Student: How does a nanobody grip a site where acidic and basic side chains are mixed with greasy ones, across both strands and loops? The target is a DUF1353 domain-containing protein from an unclassified Thioalkalivibrio.

Target sequence: MIMPSGYPLIGDAWLDRLVTQAVRPGWSRTVRPARFVSERIDRTIRIPAGFEFDWDSVPRIPFLHAWLKGRAEQSAALHDWLYHAQAVDNLPITRRTADRIFLDAMVAEGVSRRHRWAIYAGVRIGGWAAWRRGPRHTRRAAAPKTTDGGLDVR

Starting nanobody: QVQLVESGGGLVQAGGSLRLSCAASGRFFRAYSMAWFRQAPGKEREFVAAVYGRGSTEYADSVKGRFTISRDNAKNTVFLQMNSLKPEDTAVYYCAAVPRGARVLDESNYDYWGQGTQVTVSS

Folding the sequences together gives this model.
């Protein structure tokens, strides 16, 4: 039985503050691991320390990246991670699922309805190229060692 | 960010009942699955029961049919109803919180632990 998605308050949450540092023009790197709980997939998504990103998963259409700044920065970093990993707990996810999690995260981050739907539409229309490029992460550099048991409880 | 406080422990005769409560502070209670563990003197801490974020439950074999775990998300509280208590149920009972999706049996996954409440079953 699939439970309906409820409130933004039900389970979508950052458990750790996402902390980043600039490392070169347009690029940031996570300082420490950060965890986002997604009710949609009933999983905790862990972004590892040292993940470098430039919001490539969001198309560079006028205003989209400007709207991310100061509004959806954590959500965009999560979206870049999902496009990079294309899996949670070593279980593959689809681009559609990654994009829906992005929308959920923007709701949790407090992004206005107008901005989050515009950004989401942008990634639905234009994100496939970034998704195809993402397989470089197939080496699984982010996942430590013994994750096969603790993340499959449900 | 989340603090867990257990209550409801005490002394009870074999065959009796107790209801443990665990009050959680914090705004992210719903992001966690909740569990009870127990530790008898001289023994390792063991899993008792869990209630997942979506409401499903899991029990250790030794307590199935006697214990019922539940949660009230509006009050940020988890309960353990313990019936048909036996002397071997004597232990300190701990409430614990693990992020949704993590294995409830793996203690290393738990972010938060309460300080415990003593349950003693006599006779």
């Amino acid at each position: 039985m699939i439970m309906p998605s409820g409130y933004p308050l039900i389970g979508d949450a950052w458990l750790d503050r996402l902390v980043t540092q600039a490392v070169r023009p347009g690029w940031s790197r996570t300082v420490r691991p950060a965890r986002f709980v997604s009710e949609r997939i009933d999983r905790t998504i862990r972004i590892p320390a040292g993940f470098e990103f430039d919001w490539d998963s969001v198309p560079r259409i006028p205003f989209l990246h400007a709207w991310l700044k100061g509004r959806a920065e954590q959500s965009a970093a999560l979206h870049d991670w999902l496009y990079h990993a294309q899996a949670v707990d070593n279980l593959p996810i689809t681009r559609r699922t990654a994009d829906r999690i992005f929308l959920d995260a923007m709701v949790a981050e407090g992004v206005s309805r107008r901005h989050r739907w515009a950004i989401y539409a942008g990634v639905r229309i234009g994100g496939w190229a970034a998704w195809r490029r993402g397989p470089r992460h197939t080496r699984r550099a982010a996942a430590p060692k013994t994750t096969d048991g603790g993340l499959d409880v449900r | 960010q989340v603090q867990l406080v257990e209550s409801g422990g005490g002394l009870v005769q074999a065959g009796g009942s107790l209801r443990l409560s665990c009050a959680a502070s914090g705004r992210f209670f719903r992001a966690y699955s909740m569990a009870w563990f127990r530790q008898a003197p001289g023994k390792e801490r063991e899993f008792v029961a869990a209630v997942y974020g979506r409401g499903s439950t899991e029990y250790a074999d030794s307590v199935k049919g006697r214990f019922t775990i539940s949660r009230d998300n509006a009050k940020n509280t988890v309960f353990l109803q313990m019936n048909s208590l036996k002397p071997e149920d004597t232990a300190v009972y701990y409430c614990a919180a693990v992020p949704r999706g993590a294995r409830v049996l793996d203690e290393s996954n738990y972010d938060y632990w309460g300080q415990g409440t003593q349950v003693t079953v006599s006779s």

Tutor: Charged groups give up water on binding, so they need suitable partners, while nonpolar patches need a close fit. The structures and binding effects here are all computed, and only experiments could confirm them. Numbering runs sequentially along each chain, with no antibody scheme.

Student: What does G101D in CDR3 do?

Tutor: It is computed to be strongly unfavorable. The binder's Gly101 only grazes the target's Asp42 and Arg43, and with aspartate there the complex cannot be modelled reliably. The new side chain may lack room, or its charge may repel Asp42.

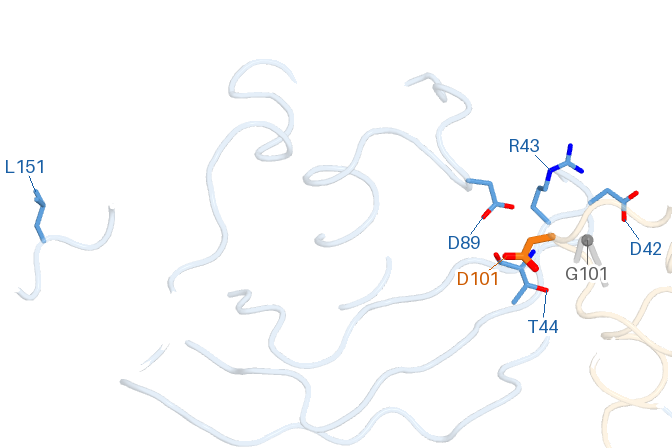
G101D near the target's Asp42, Arg43 and Thr44, with the old side chain gray, the new one orange and target residues blue. Here and below, any dashes link polar atoms that lie close in one sampled model; the description keeps to bonds found in a majority of the models.

Student: What about R54G/R103D, in CDR2 and CDR3?

Tutor: This mutant underperforms badly in silico, with no dependable pose. The binder's Arg54 hydrogen-bonds to the backbone of the target's Glu39 and rests against Asp42, which a glycine would be unlikely to reach. Arg103 brushes the target's Asp152 and Val153, so aspartate could bring like charges together. Either change could be responsible.

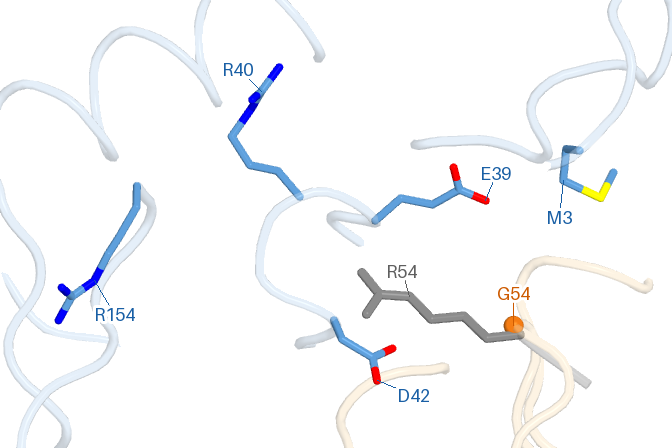
R54G with the target's Glu39, Arg40 and Asp42.

Student: And R103Y/V104M, side by side in CDR3?

Tutor: Expect a much weaker binder, going by the prediction, and its placement is uncertain. The binder's Val104 has no lasting contact and Arg103 only a light one, so the contacts explain little. Losing a positive charge near the target's Asp152 may matter.

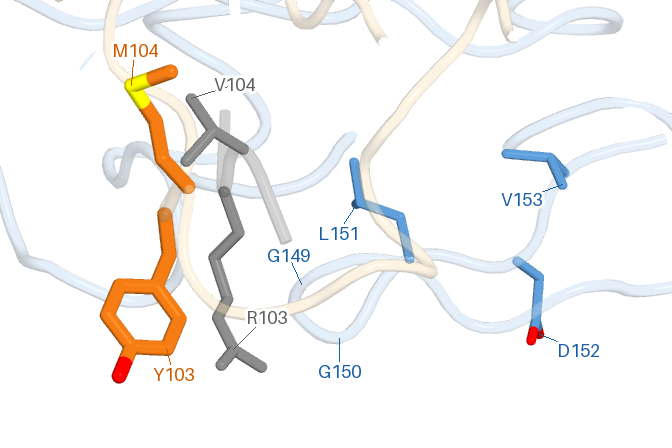
R103Y/V104M beside the target's Leu151, Asp152 and Val153.

Student: How does Y52G/R103I fare?

Tutor: It is predicted to be very harmful, leaving no clear binding mode. The binder's Tyr52 makes no consistent target contact, though glycine could loosen CDR2. Every mutant so far that replaces Arg103 does poorly, which suggests its charge is useful, but each also carries another mutation.

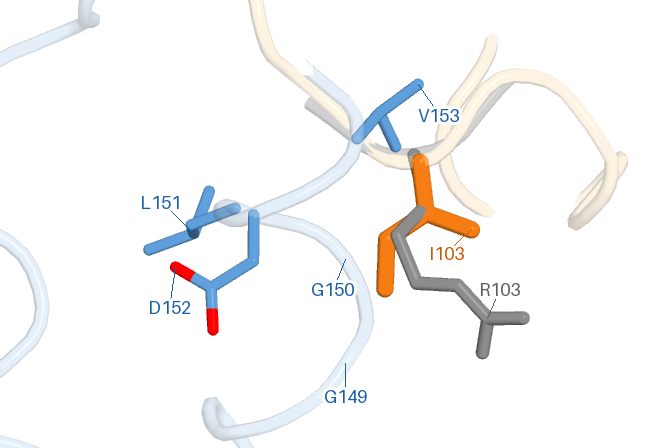
R103I laid onto the earlier design's pose, near the target's Asp152 and Val153.

Student: What happens with S56W in CDR2?

Tutor: That mutation is computed to be unfavorable. The binder's Ser56 has no regular partner on the target, and the tryptophan version cannot be placed with confidence. Bulk may be the trouble, but no lost contact accounts for it.

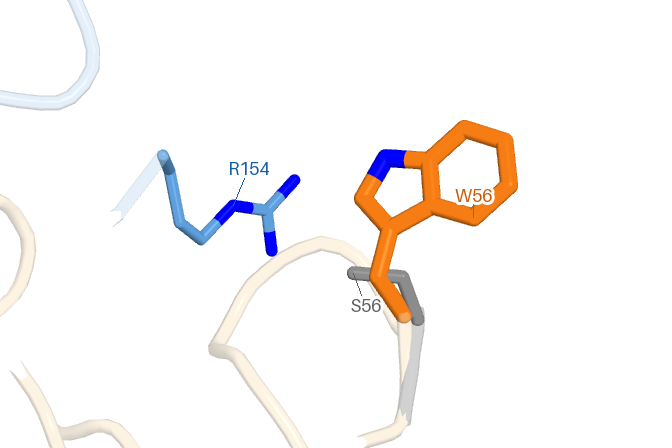
S56W laid onto the earlier design's pose, with the target's Arg154.

Student: And F28T in CDR1?

Tutor: It outperforms the starting nanobody in silico and becomes the best design so far. The binder's Phe28 lies against the target's Ala13, and threonine keeps that contact while the pose shifts. Such a small nonpolar partner apparently needs no aromatic ring, and threonine may let the loop settle differently.

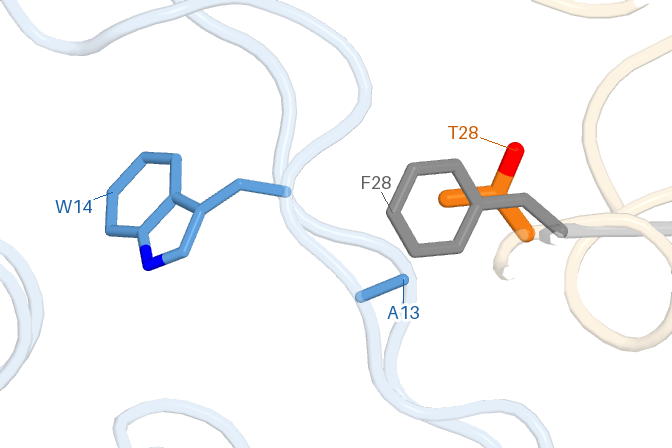
F28T beside the target's Ala13 and Trp14.

Student: With Thr28 in place, what does Y32G/D111R do?

Tutor: The pair is predicted to be severely harmful, and no trustworthy pose emerges. In CDR1, the binder's Tyr32 covers the target's Leu15, while Asp111 in CDR3 forms a salt bridge with the target's Arg35. Glycine removes the ring and arginine reverses the charge, so both are plausible causes.

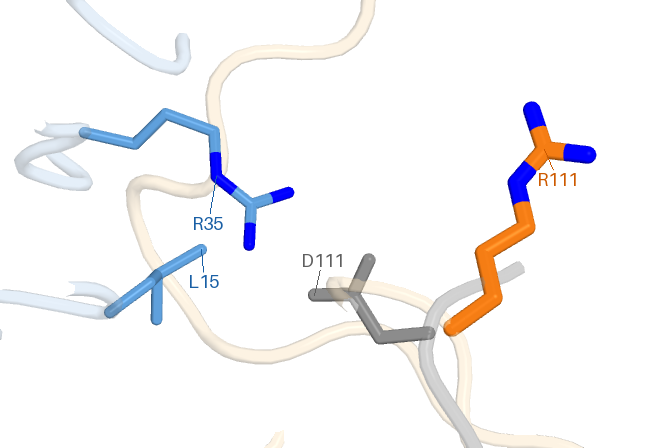
D111R laid onto the earlier design's pose, with the target's Leu15 and Arg35.

Student: What about R54N/D111M?

Tutor: This mutant falls far short in silico, with its position unresolved. The binder's Arg54 now hydrogen-bonds to the target backbone at Glu39 and Arg40, which the shorter asparagine may not reach. Methionine cannot replace the salt bridge from Asp111 to the target's Arg35. The separate costs are unknown.

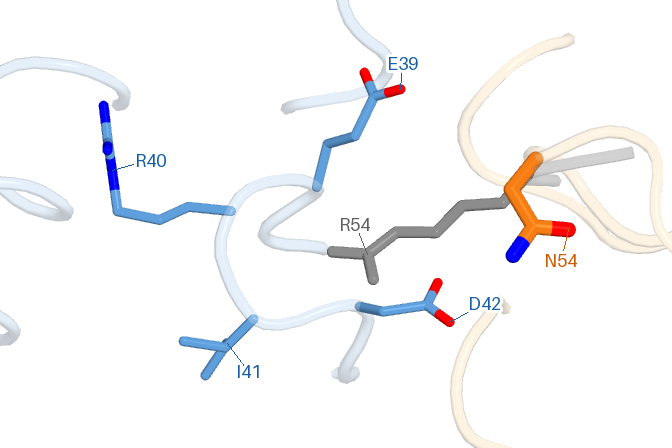
R54N laid onto the earlier design's pose, near the target's Glu39, Arg40 and Asp42.

Student: How about T28N/A102L, in CDR1 and CDR3?

Tutor: It is expected to be a far weaker binder, without a convincing pose. The binder's Thr28 touches the target's Ala13, and asparagine, lacking threonine's methyl group, may suit that spot less well. Ala102 has no stable contact to lose. This mutant alone cannot separate the effects.

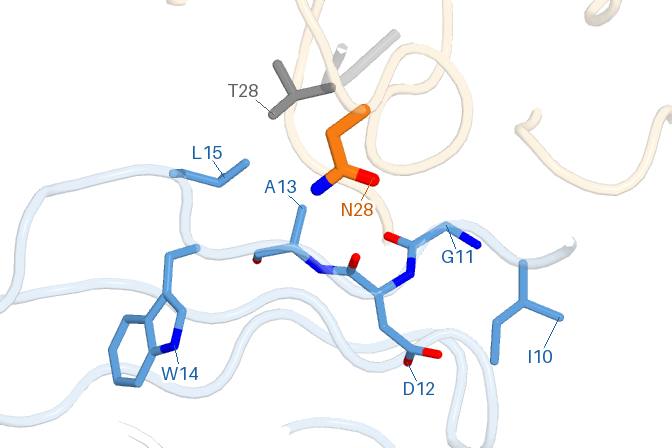
T28N laid onto the earlier design's pose, near the target's Ala13, Trp14 and Leu15.

Student: What does R100W in CDR3 do?

Tutor: The change is computed to be highly unfavorable. The binder's Arg100 lies against the target's Val37 and Glu39, forms salt bridges with Glu39 and Asp42, and hydrogen-bonds through its backbone to Thr44. With tryptophan, no reliable pose remains. A bulky neutral ring presumably cannot satisfy those acidic groups.

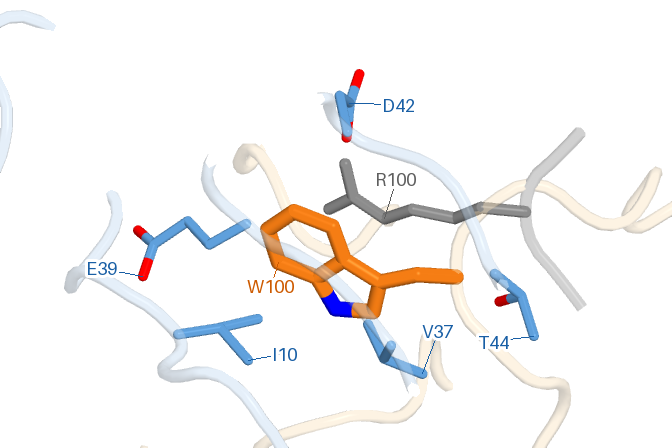
R100W among the target's Val37, Glu39, Asp42 and Thr44.

Student: And S33D/D106R, in CDR1 and CDR3?

Tutor: Together they are predicted to be helpful, and both join Thr28 in the best design so far. The pose shifts, yet neither binder position holds a persistent target contact before or after. Longer-range electrostatics or altered loop shape might contribute, but the contacts leave the gain unexplained.

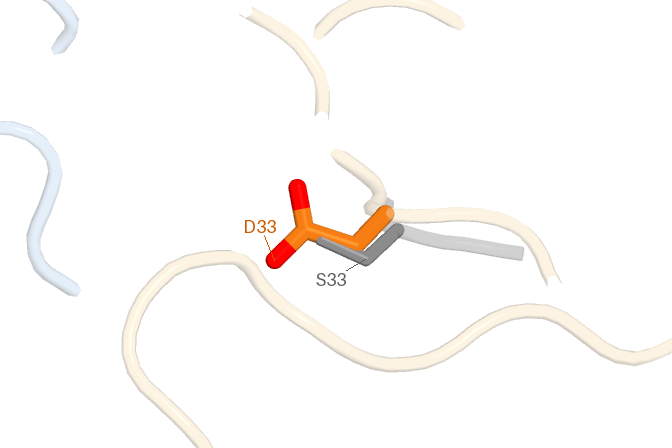
S33D, with no target residue close enough to be drawn.

Student: What about R54K/R100K?

Tutor: It underperforms by a wide margin in silico, and its binding mode is unclear. In the best design so far, the binder's Arg54 and Arg100 both form salt bridges with the target's Glu39, and Arg100 also pairs with Asp42. Lysine keeps the charge but lacks arginine's flat guanidinium group, which can donate hydrogen bonds in several directions. Charge alone seems insufficient at one or both positions.

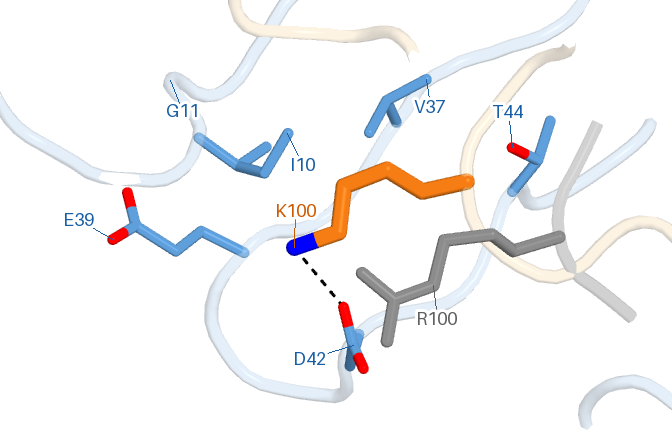
R100K with the target's Val37, Glu39, Asp42 and Thr44.

Student: How does A102L/L105G in CDR3 fare?

Tutor: This one is expected to be a stronger binder, and it is carried forward as the best design so far. Unlike alanine, the binder's Leu102 reaches the target's Val153, a good nonpolar match. Position 105 stays out of steady contact. Elsewhere, the binder's Arg100 gains packing against the target's Glu39 and Asp42, and Gly101 gains a backbone hydrogen bond with the target's Arg154.

Glycine at 105 may let the loop rearrange, though neither mutation can take sole credit. A102L also appeared with T28N, so its effect may depend on context, or the asparagine may have caused that earlier loss.

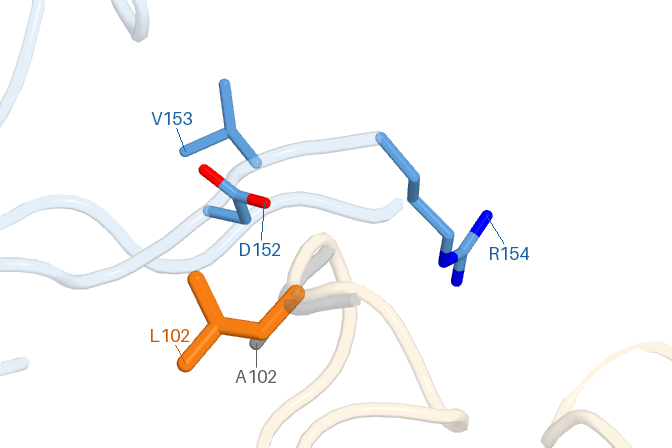
A102L, with the old binder laid onto the new pose, near the target's Asp152, Val153 and Arg154.

Student: What happens with R30H/G101A?

Tutor: The pair is computed to be very unfavorable, with no well-defined pose. In CDR1, the binder's Arg30 hydrogen-bonds to the backbone of the target's Leu9, rests on Ile10 and forms a salt bridge with Glu39. Histidine is shorter and mostly neutral. The binder's Gly101 uses its backbone to bond with the target's Arg43 and Arg154, so even a methyl might crowd it. That would fit G101D, although here R30H could explain the loss.

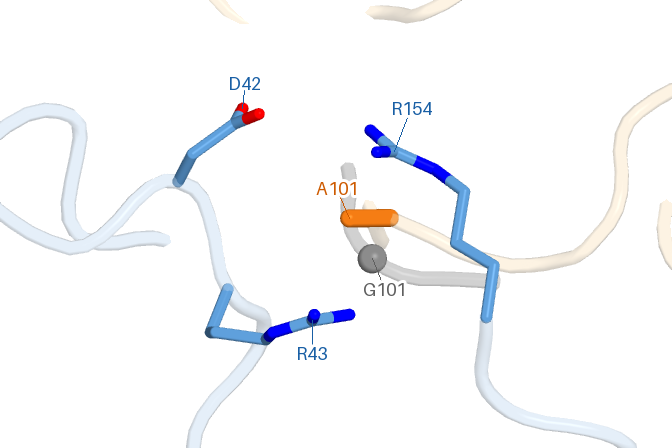
G101A laid onto the earlier design's pose, with the target's Asp42, Arg43 and Arg154.

Student: And A31M/S108V, in CDR1 and CDR3?

Tutor: The prediction is that they are decidedly harmful, leaving the pose in doubt. The binder's Ala31 sits against the target's Val37, where methionine may be too large. Ser108 has no lasting target contact, though valine could affect the loop's shape.

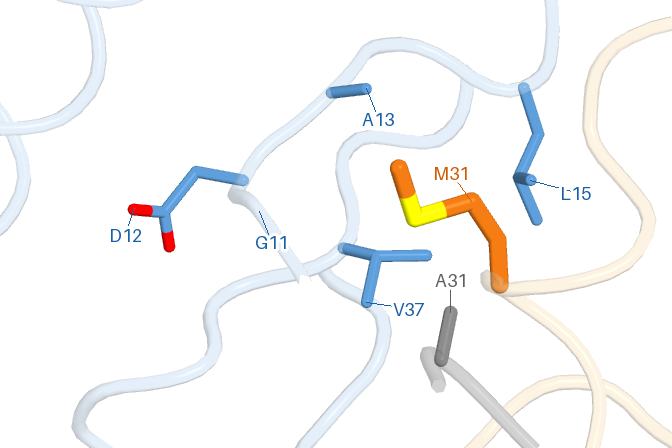
A31M near the target's Ala13, Leu15 and Val37.

Student: Which design comes out best overall?

Tutor: The one carrying F28T/S33D/A102L/L105G/D106R, which far outperforms the start in silico and has a confidently predicted interface.

Final sequence: QVQLVESGGGLVQAGGSLRLSCAASGRTFRAYDMAWFRQAPGKEREFVAAVYGRGSTEYADSVKGRFTISRDNAKNTVFLQMNSLKPEDTAVYYCAAVPRGLRVGRESNYDYWGQGTQVTVSS

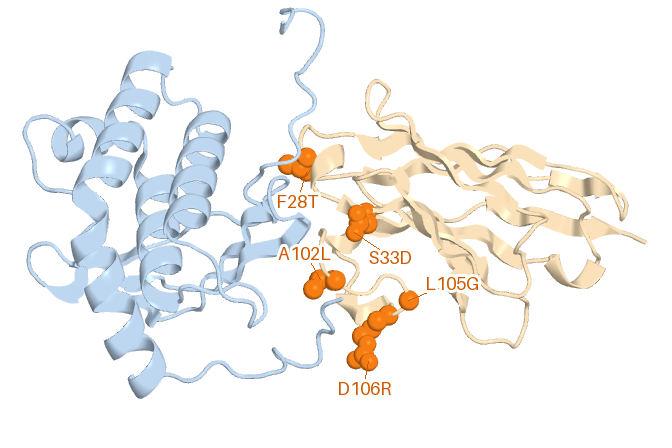
The whole final complex, with the target pale blue, the binder pale orange and side chains that differ from the start as orange spheres.

Student: So what does this target want from a binder?

Tutor: The predictions favor arginines around the target's acidic Glu39 and Asp42. The clearest case is the binder's Arg100, joined by Arg30 and Arg54. In the final model, the binder's Arg103 and Arg106 also pair with the target's Asp152. Acidic binder residues answer the target's arginines: Asp111 pairs with Arg35, and Asp33 now with Arg154, despite lying near the like-charged Asp42.

For packing, they favor the binder's small Thr28 and Ala31 against the target's Ala13 and Val37, Tyr32 and Pro99 against Leu15, and Leu102 against Val153. Glycine suits position 101, where the backbone does the bonding, and the favored CDR3 also has it at 105.

They argue most directly against tryptophan at 56 or 100 and aspartate at 101. Replacing Arg30, Arg54, Arg103 or Asp111, stripping the ring from Tyr32 or enlarging Ala31 also looks risky, though that evidence comes only from paired mutations.